User: The target is an anti-restriction nuclease: MSGIENNICYQPLTWIGEGHYAQRVIVCAANKYILNNGEELIIPCVRHANPVLSTQLNVLKEAGVLDKVHCLPNNQGFIDQYYNWWSREDAYIIAKHADQIDYERNGHDRDLFSEGLY
My starting nanobody is: QVQLVESGGGLVQAGGSLRLSCAASGSISSSDSMGWYRQAPGKQRELVATIHGPSNTEYADSVKGRFTISRDNAKNTVYLQMNSLKPEDTAVYYCRHGELRVFRSTSYWGQGTQVTVSS

Here is the predicted structure of the unmutated complex.
């Protein structure tokens, strides 16, 4: 039991009460952007290479909210079923624990790729 | 309802080192972003370093190779190791905590700690 609360593969369900946890499941790709004011914007996407999203982010650039509309590899991650964002490396750990990875399609032994999920 | 307390700032000669600490009240989720920003007089606050989850880090170009961010989730603390300090690093350094979720972007900031690098 003590190991479960320190394991990123489990979400504490604090709104139910102490001692309640759920297995995290990786849901989809999501890009992270750092805004000009220092805050972070998480945008879910089908794939990290997403020309539709880039077009929409240009609107934010024109409004002065962010300067860079391209998502650097370190910020190409995933969201879980509770909408939390995870890097490729951390999402790999979670998805592996949840038995979600097609290892042949993923093609990498430490980083999760969306092809490994869908 | 996260309160952040920075420590470790001070006066140091150029080429020296400082280690900043930021202790958070309450539990910090491993999914949260923690980071350091700085603001020199008359300038905008700028990113120095962030850490997200256990392993995802990002640094401003001006500090790469000199500064290292780390976190200790058991102590709810994030650290900034600053080496090879330059006068241009003089600023108030702020700790930031952010919940990285799609449906909200909530930030908490510390009160700041002064770092002064003399030549």
């Amino acid at each position: 039991m003590s190991g479960i609360e320190n394991n990123i593969c489990y979400q504490p369900l604090t709104w139910i009460g102490e001692g309640h946890y759920a297995q995290r499941v990786i849901v989809c790709a999501a890009n992270k952007y750092i805004l000009n004011n220092g805050e972070e914007l998480i945008i879910p996407c089908v794939r990290h290479a997403n020309p539709v999203l880039s077009t929409q982010l240009n609107v934010l650039k024109e409004a002065g909210v962010l300067d860079k509309v391209h998502c650097l590899p370190n910020n190409q991650g995933f969201i879980d079923q509770y909408y939390n964002w995870w890097s490729r490396e951390d999402a790999y750990i979670i998805a592996k624990h949840a038995d979600q990875i097609d290892y042949e399609r993923n093609g990498h032994d430490r980083d999760l790729f969306s092809e490994g999920l869908y | 309802q996260v309160q952040l307390v920075e420590s470790g700032g001070g006066l140091v000669q150029a080429g020296g080192s400082l280690r900043l600490s930021c202790a958070a009240s309450g539990s910090i989720s491993s999914s949260d972003s923690m980071g350091w920003y700085r603001q020199a007089p008359g300038k905008q606050r700028e990113l120095v370093a962030t850490i997200h989850g256990p392993s995802n880090t990002e640094y401003a170009d001006s500090v790469k190779g000199r500064f290292t961010i780390s976190r200790d989730n058991a102590k709810n603390t994030v650290y900034l190791q600053m080496n090879s300090l330059k006068p241009e690093d003089t600023a108030v350094y702020y700790c930031r905590h952010g919940e990285l979720r799609v449906f909200r972007s909530t930030s908490y900031w510390g009160q700041g700690t002064q770092v002064t690098v003399s030549s």
Where does it sit?

Model: Its CDR3 loop pairs with the target strand carrying Tyr83 and Trp85, CDR2 lies by target Ile8 and Asp90, and CDR1 reaches target Glu40 and Trp86. Numbering is sequential along each chain. All structures and outcomes here are computed, so experiments might disagree.

User: I'm considering ordering the nanobody with isoleucine in place of Pro54. Better or worse?

Model: Better, as predicted, so it becomes the template. Both residues touch target Ile8, but isoleucine has the backbone NH that proline lacks, and its backbone hydrogen-bonds to target Asp90.

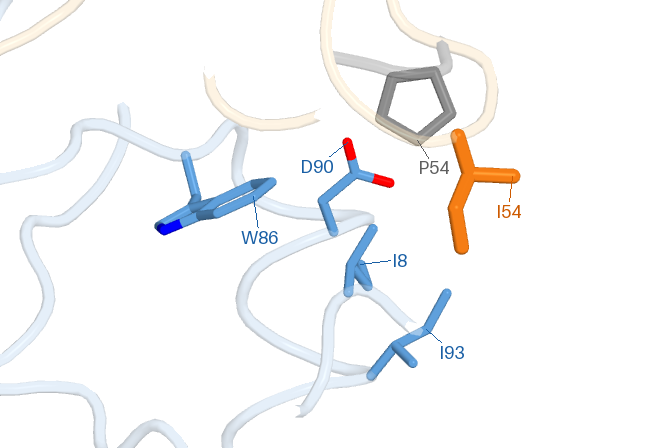
Isoleucine (orange) in place of Pro54 (gray), with target Ile8, Trp86, Asp90 and Ile93 (blue). The close-ups each come from a single predicted structure, whose polar contacts are dashed; a bond that most other predictions lack is treated as absent in the text.

User: Is glycine in place of Ser107 better, worse or the same?

Model: About the same in the model, so the template stays. Serine only grazes target Glu39, leaving glycine little to lose.

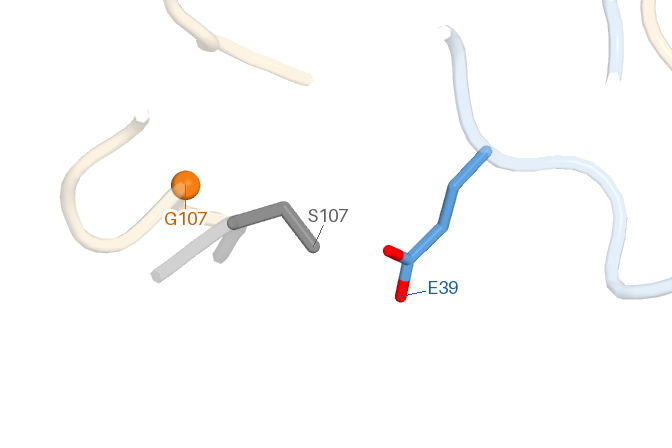
Glycine in place of Ser107, with target Glu39.

User: How does tyrosine in place of Phe103 affect the favorability of binding?

Model: It is predicted to go down. Either ring rests on target Tyr83, but binder Arg101 loses its packing there, which may be the cost.

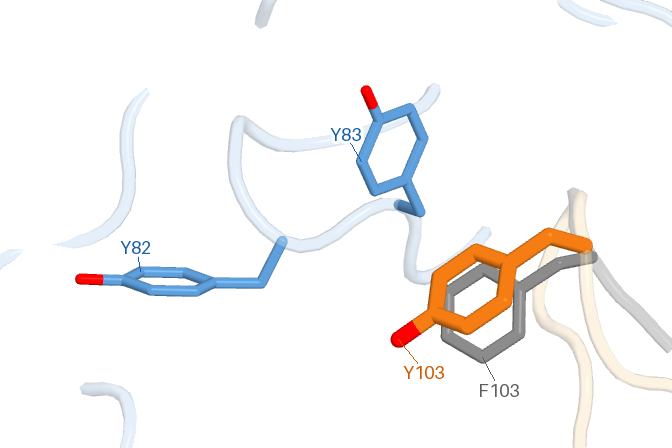
Tyrosine in place of Phe103, with target Tyr82 and Tyr83.

User: Lysine in place of Ser33: gain, loss or wash?

Model: A predicted gain, carried forward. Serine hardly reaches target Glu40, whereas the longer, positive lysine forms a salt bridge. Binder Ser30 and Asn73 also gain contacts. Together these apparently outweigh the like charge of nearby target Lys32 and the loss of binder Arg96's bridge to the same glutamate.

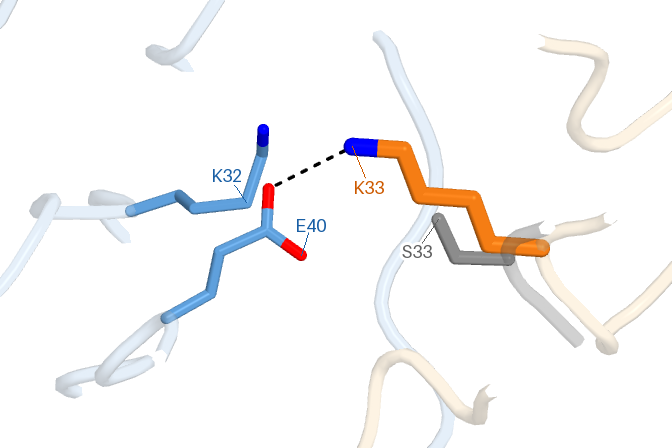
Lysine in place of Ser33, with target Lys32 and Glu40.

User: Should I worry about glycine in place of Ser30 with phenylalanine in place of Val102?

Model: Yes, predicted binding worsens greatly. Glycine gives up serine's packing on target Ile8 and Trp86. Phenylalanine keeps valine's backbone bond but loses target Ile42 and Ile79, suggesting a poor fit to that hydrophobic patch. Either substitution could be responsible.

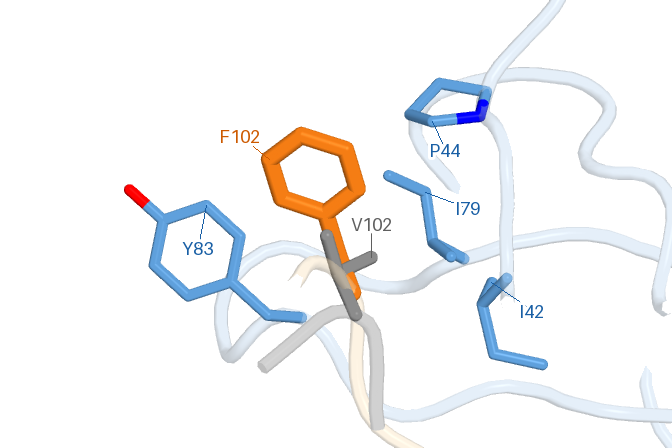
Phenylalanine in place of Val102, with target Ile42, Pro44, Ile79 and Tyr83.

User: Would isoleucine in place of Ser30 with glycine in place of Phe103 bind better or worse?

Model: Better by prediction, and both join the template. Isoleucine keeps target Ile8 and trades target Trp86 for Asn6. Glycine gives up the ring's contact with target Tyr83 but bonds backbone to backbone with target Ile42, perhaps because the loop can approach more closely.

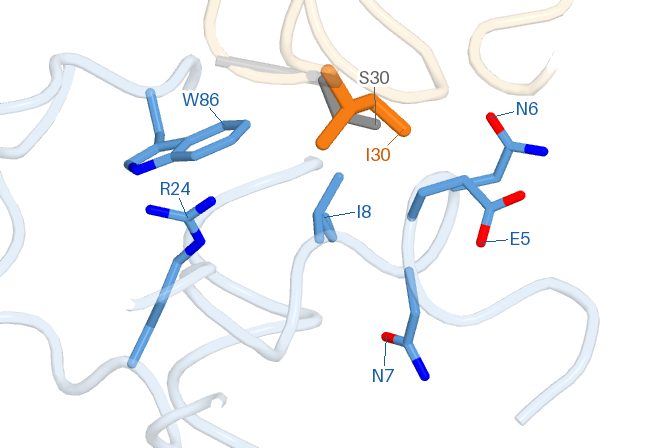
Isoleucine in place of Ser30, with target Asn6, Ile8 and Trp86.

User: How does alanine in place of Ser31 compare with the template?

Model: The computed result is about the same, so serine stays. Both small residues sit against target Asn84 and Trp86, and the hydroxyl seems dispensable.

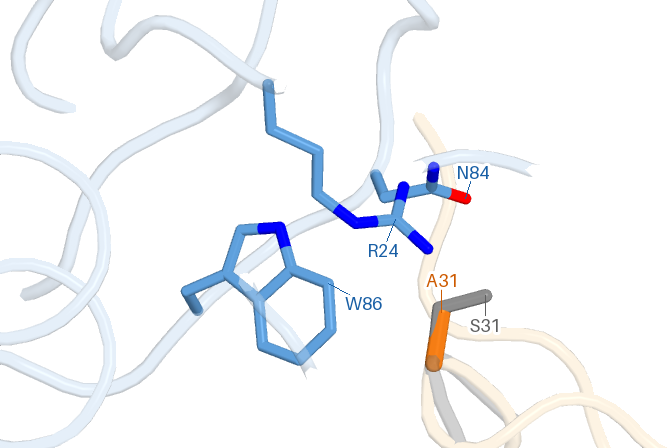
Alanine in place of Ser31, with target Arg24, Asn84 and Trp86.

User: What happens to favorability with threonine in place of Gly53, tyrosine in place of Ile54 and phenylalanine in place of Gly103?

Model: It falls sharply in the model. Threonine fills out glycine's faint contacts with target Ile8, Trp86 and Asp90, and tyrosine bonds to target Asn6 and Ile8. However, binder positions 52, 54 and 103 lose their hydrogen bonds to target Trp85, Asp90 and Ile42, respectively, which may matter more.

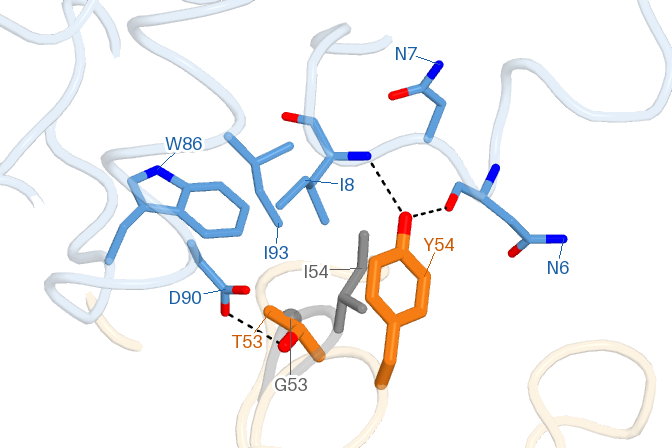
Tyrosine in place of Ile54 and threonine in place of Gly53, with target Asn6, Ile8, Trp86 and Asp90.

User: Alanine in place of Ser31, glutamine in place of His52 and phenylalanine in place of Ser107: gain, loss or wash?

Model: A predicted gain, and the template takes all three. Alanine keeps serine's contacts, glutamine preserves the bond to target Trp85's backbone, and phenylalanine lies against target Glu40 where serine had no stable partner. Binder Ile54 also reaches target Ile93. Alanine alone is neutral, which points toward the other two without separating them.

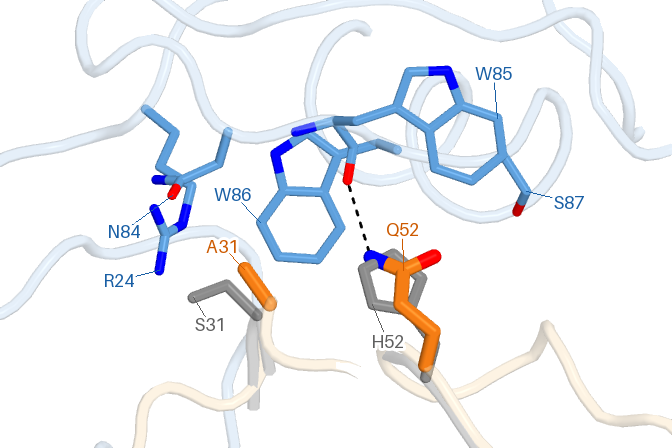
Glutamine in place of His52 and alanine in place of Ser31, with target Asn84, Trp85 and Trp86.

User: Could leucine in place of Ala31, leucine in place of Ile54 and serine in place of Gly103 wreck binding?

Model: Yes, predicted binding is far worse. The template's residues touch target Trp86, Ile8 and Ile42, respectively, but this variant cannot be placed reliably, so contacts cannot explain the drop.

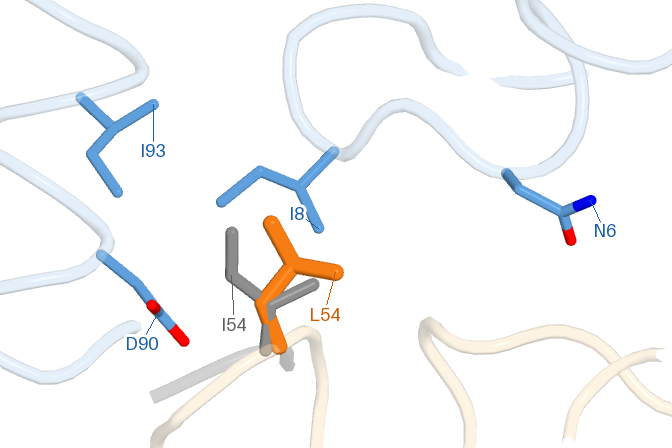
Leucine in place of Ile54, with target Ile8, Asp90 and Ile93.

User: Is it worth ordering glycine in place of Arg96, proline in place of Arg101 and isoleucine in place of Ser105?

Model: Expected binding drops steeply. Glycine loses the bond to target Gly38's backbone, and proline loses target Tyr82, Tyr83 and Asn84. Isoleucine retains serine's contacts with target Glu40, so the missing arginines are the likelier cause.

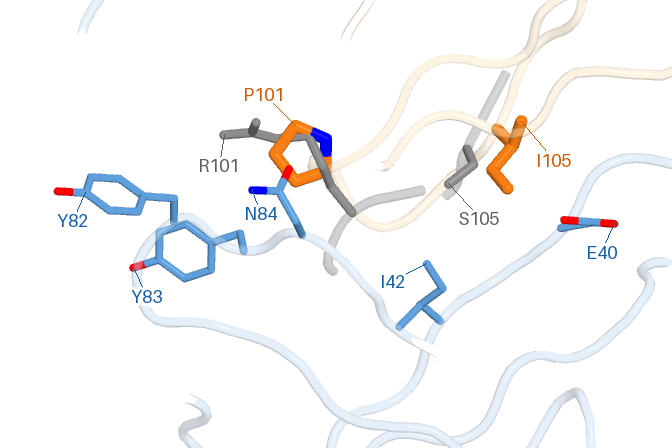
Proline in place of Arg101 and isoleucine in place of Ser105, with target Glu40, Tyr82, Tyr83 and Asn84.

User: Is lysine in place of both Gly53 and Phe107 better, worse or the same?

Model: Far worse, as modelled. Binder Lys53 gains a salt bridge to target Asp90, yet neighboring Ile54 loses its hold on target Ile8, Asp90 and Ile93, suggesting crowding. Binder position 107 also shifts from target Glu40 to Glu39 and may contribute.

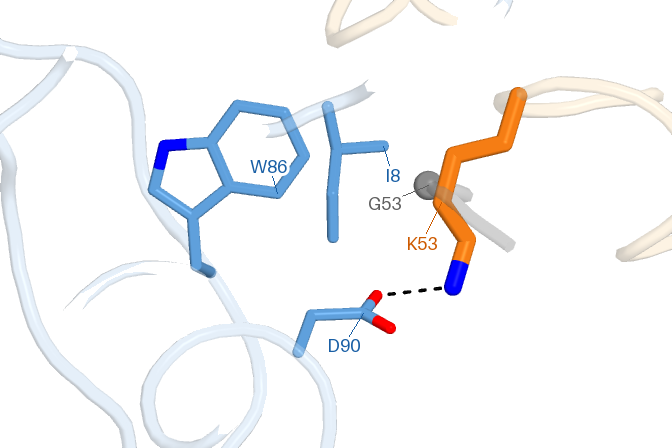
Lysine in place of Gly53, with target Ile8, Trp86 and Asp90.

User: How does favorability respond to alanine in place of Ser55, tyrosine in place of Arg101 and asparagine in place of Thr106?

Model: It declines in the prediction. Each substitution removes hydrogen bonding: alanine to target Asp90 through the side chain, tyrosine to target Tyr82 and Asn84, and asparagine to target Glu39. This round cannot apportion the cost.

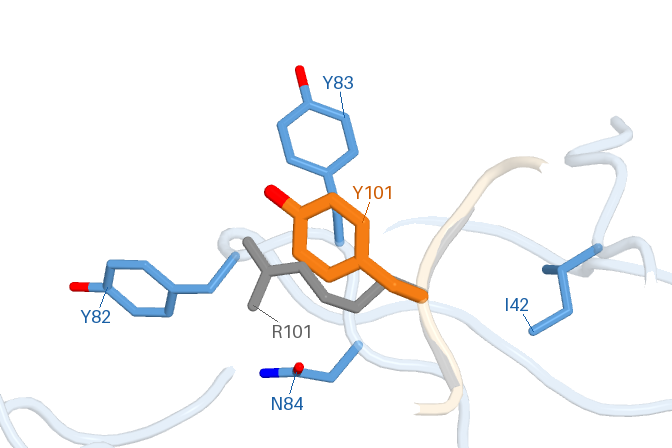
Tyrosine in place of Arg101, with target Tyr82, Tyr83 and Asn84.

User: Quick check on phenylalanine in place of Gly103 alone: gain, loss or wash?

Model: A predicted loss. The ring regains target Tyr83, but the backbone bond to target Ile42 goes, as does binder Ser105's to target Glu40. This suggests glycine itself helps by permitting backbone pairing.

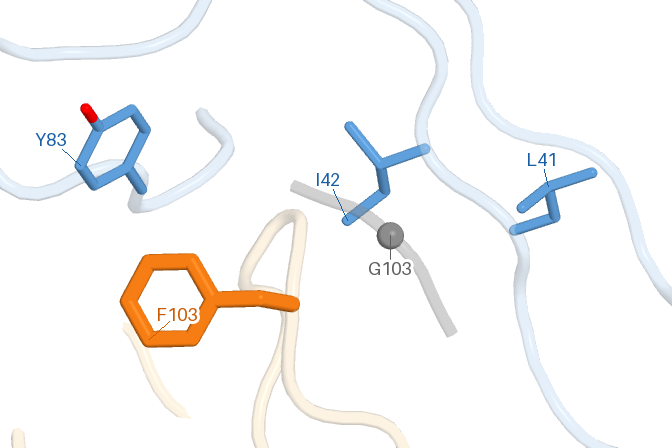
Phenylalanine in place of Gly103, with target Leu41, Ile42 and Tyr83.

User: Should arginine in place of Gly53, asparagine in place of Ser55 and valine in place of Arg101 worry me?

Model: Yes, binding is expected to weaken greatly. The template's bonds to target Asp90, Tyr82 and Asn84 are at stake, but no trustworthy arrangement emerges to show what breaks.

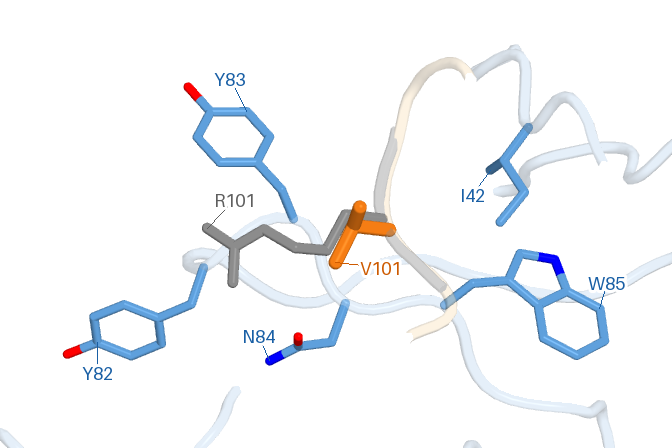
Valine in place of Arg101, with target Tyr82, Tyr83 and Asn84.

User: If I order glycine in place of Ala31 with glutamate in place of Gly53, is binding better or worse?

Model: Much worse, by prediction. Glycine removes the methyl beside target Asn84 and Trp86, and glutamate might repel target Asp90, but without a dependable structure that is conjecture.

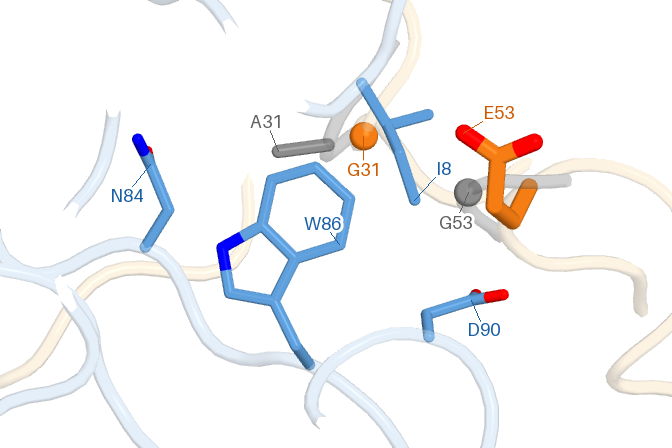
Glutamate in place of Gly53 and glycine in place of Ala31, with target Ile8, Asn84, Trp86 and Asp90.

User: And proline in place of Gly53: better, worse or the same?

Model: Far worse in the model. Proline presses on target Ile8, which glycine only brushes, but binder Ile54 and Ser55 both lose backbone bonds to target Asp90. The turn probably needs glycine's small size or backbone freedom, consistent with every round that replaces it.

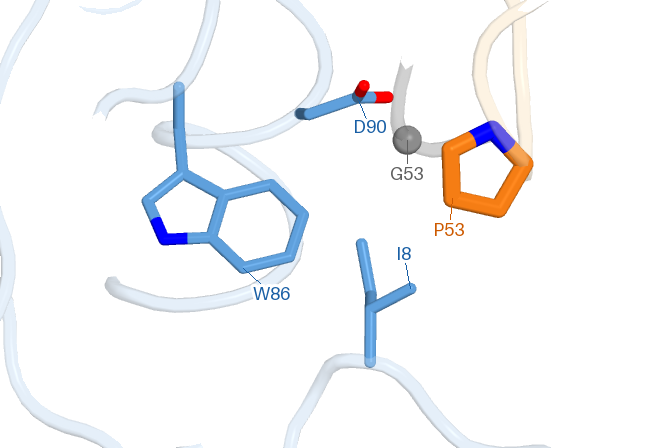
Proline in place of Gly53, with target Ile8, Trp86 and Asp90.

User: How do valine in place of Ile30 and serine in place of Leu100 affect favorability?

Model: Computed favorability goes down. Valine swaps target Asn6 for Trp86. Serine keeps the backbone bond to target Trp85 but loses leucine's packing on target Lys32 and Trp85, a plausible cause that is not tested alone.

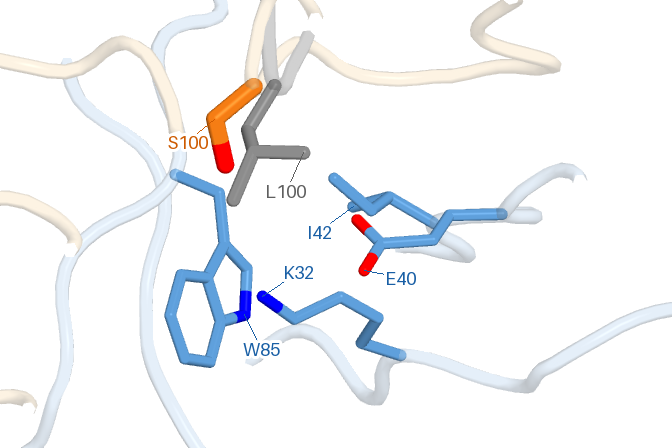
Serine in place of Leu100, with target Lys32, Glu40, Ile42 and Trp85.

User: Which design comes out best overall?

Model: The template from round nine: QVQLVESGGGLVQAGGSLRLSCAASGSISIADKMGWYRQAPGKQRELVATIQGISNTEYADSVKGRFTISRDNAKNTVYLQMNSLKPEDTAVYYCRHGELRVGRSTFYWGQGTQVTVSS
It carries Ile30, Ala31, Lys33, Gln52, Ile54, Gly103 and Phe107, and is predicted to bind far better than the start, with a confidently modelled interface.

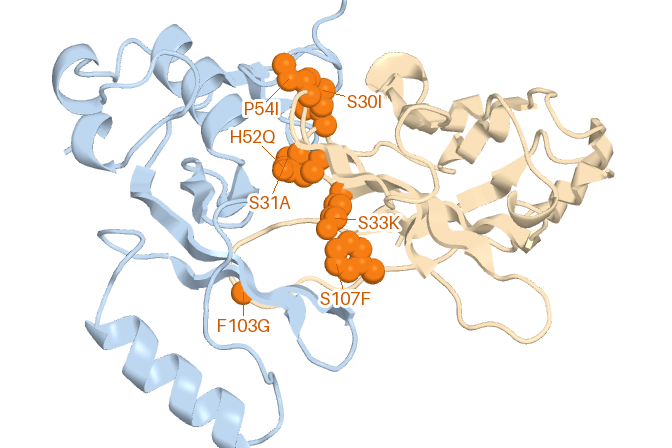
The final complex, with the target pale blue, the binder pale orange and side chains that differ from the start as orange spheres.

User: What does this target want from a binder?

Model: The predictions favor backbone pairing along CDR3: binder Leu100, Val102, Gly103 and Ser105 with target Trp85, Tyr83, Ile42 and Glu40, respectively. Aliphatic side chains seem to suit binder positions 100 and 102, and hydrogen-bonding arginine suits 101. In CDR2, they favor Gly53, hydrophobic Ile54 and small, polar Ser55, which hold the backbone against target Asp90. In CDR1, they favor lysine at 33 for target Glu40 and accept either serine or alanine at 31.

They disfavor replacing binder Gly53, putting a ring at 103 and, less certainly, enlarging Val102 or removing Arg101. Extra side-chain contacts tend not to pay when backbone hydrogen bonds are lost in exchange.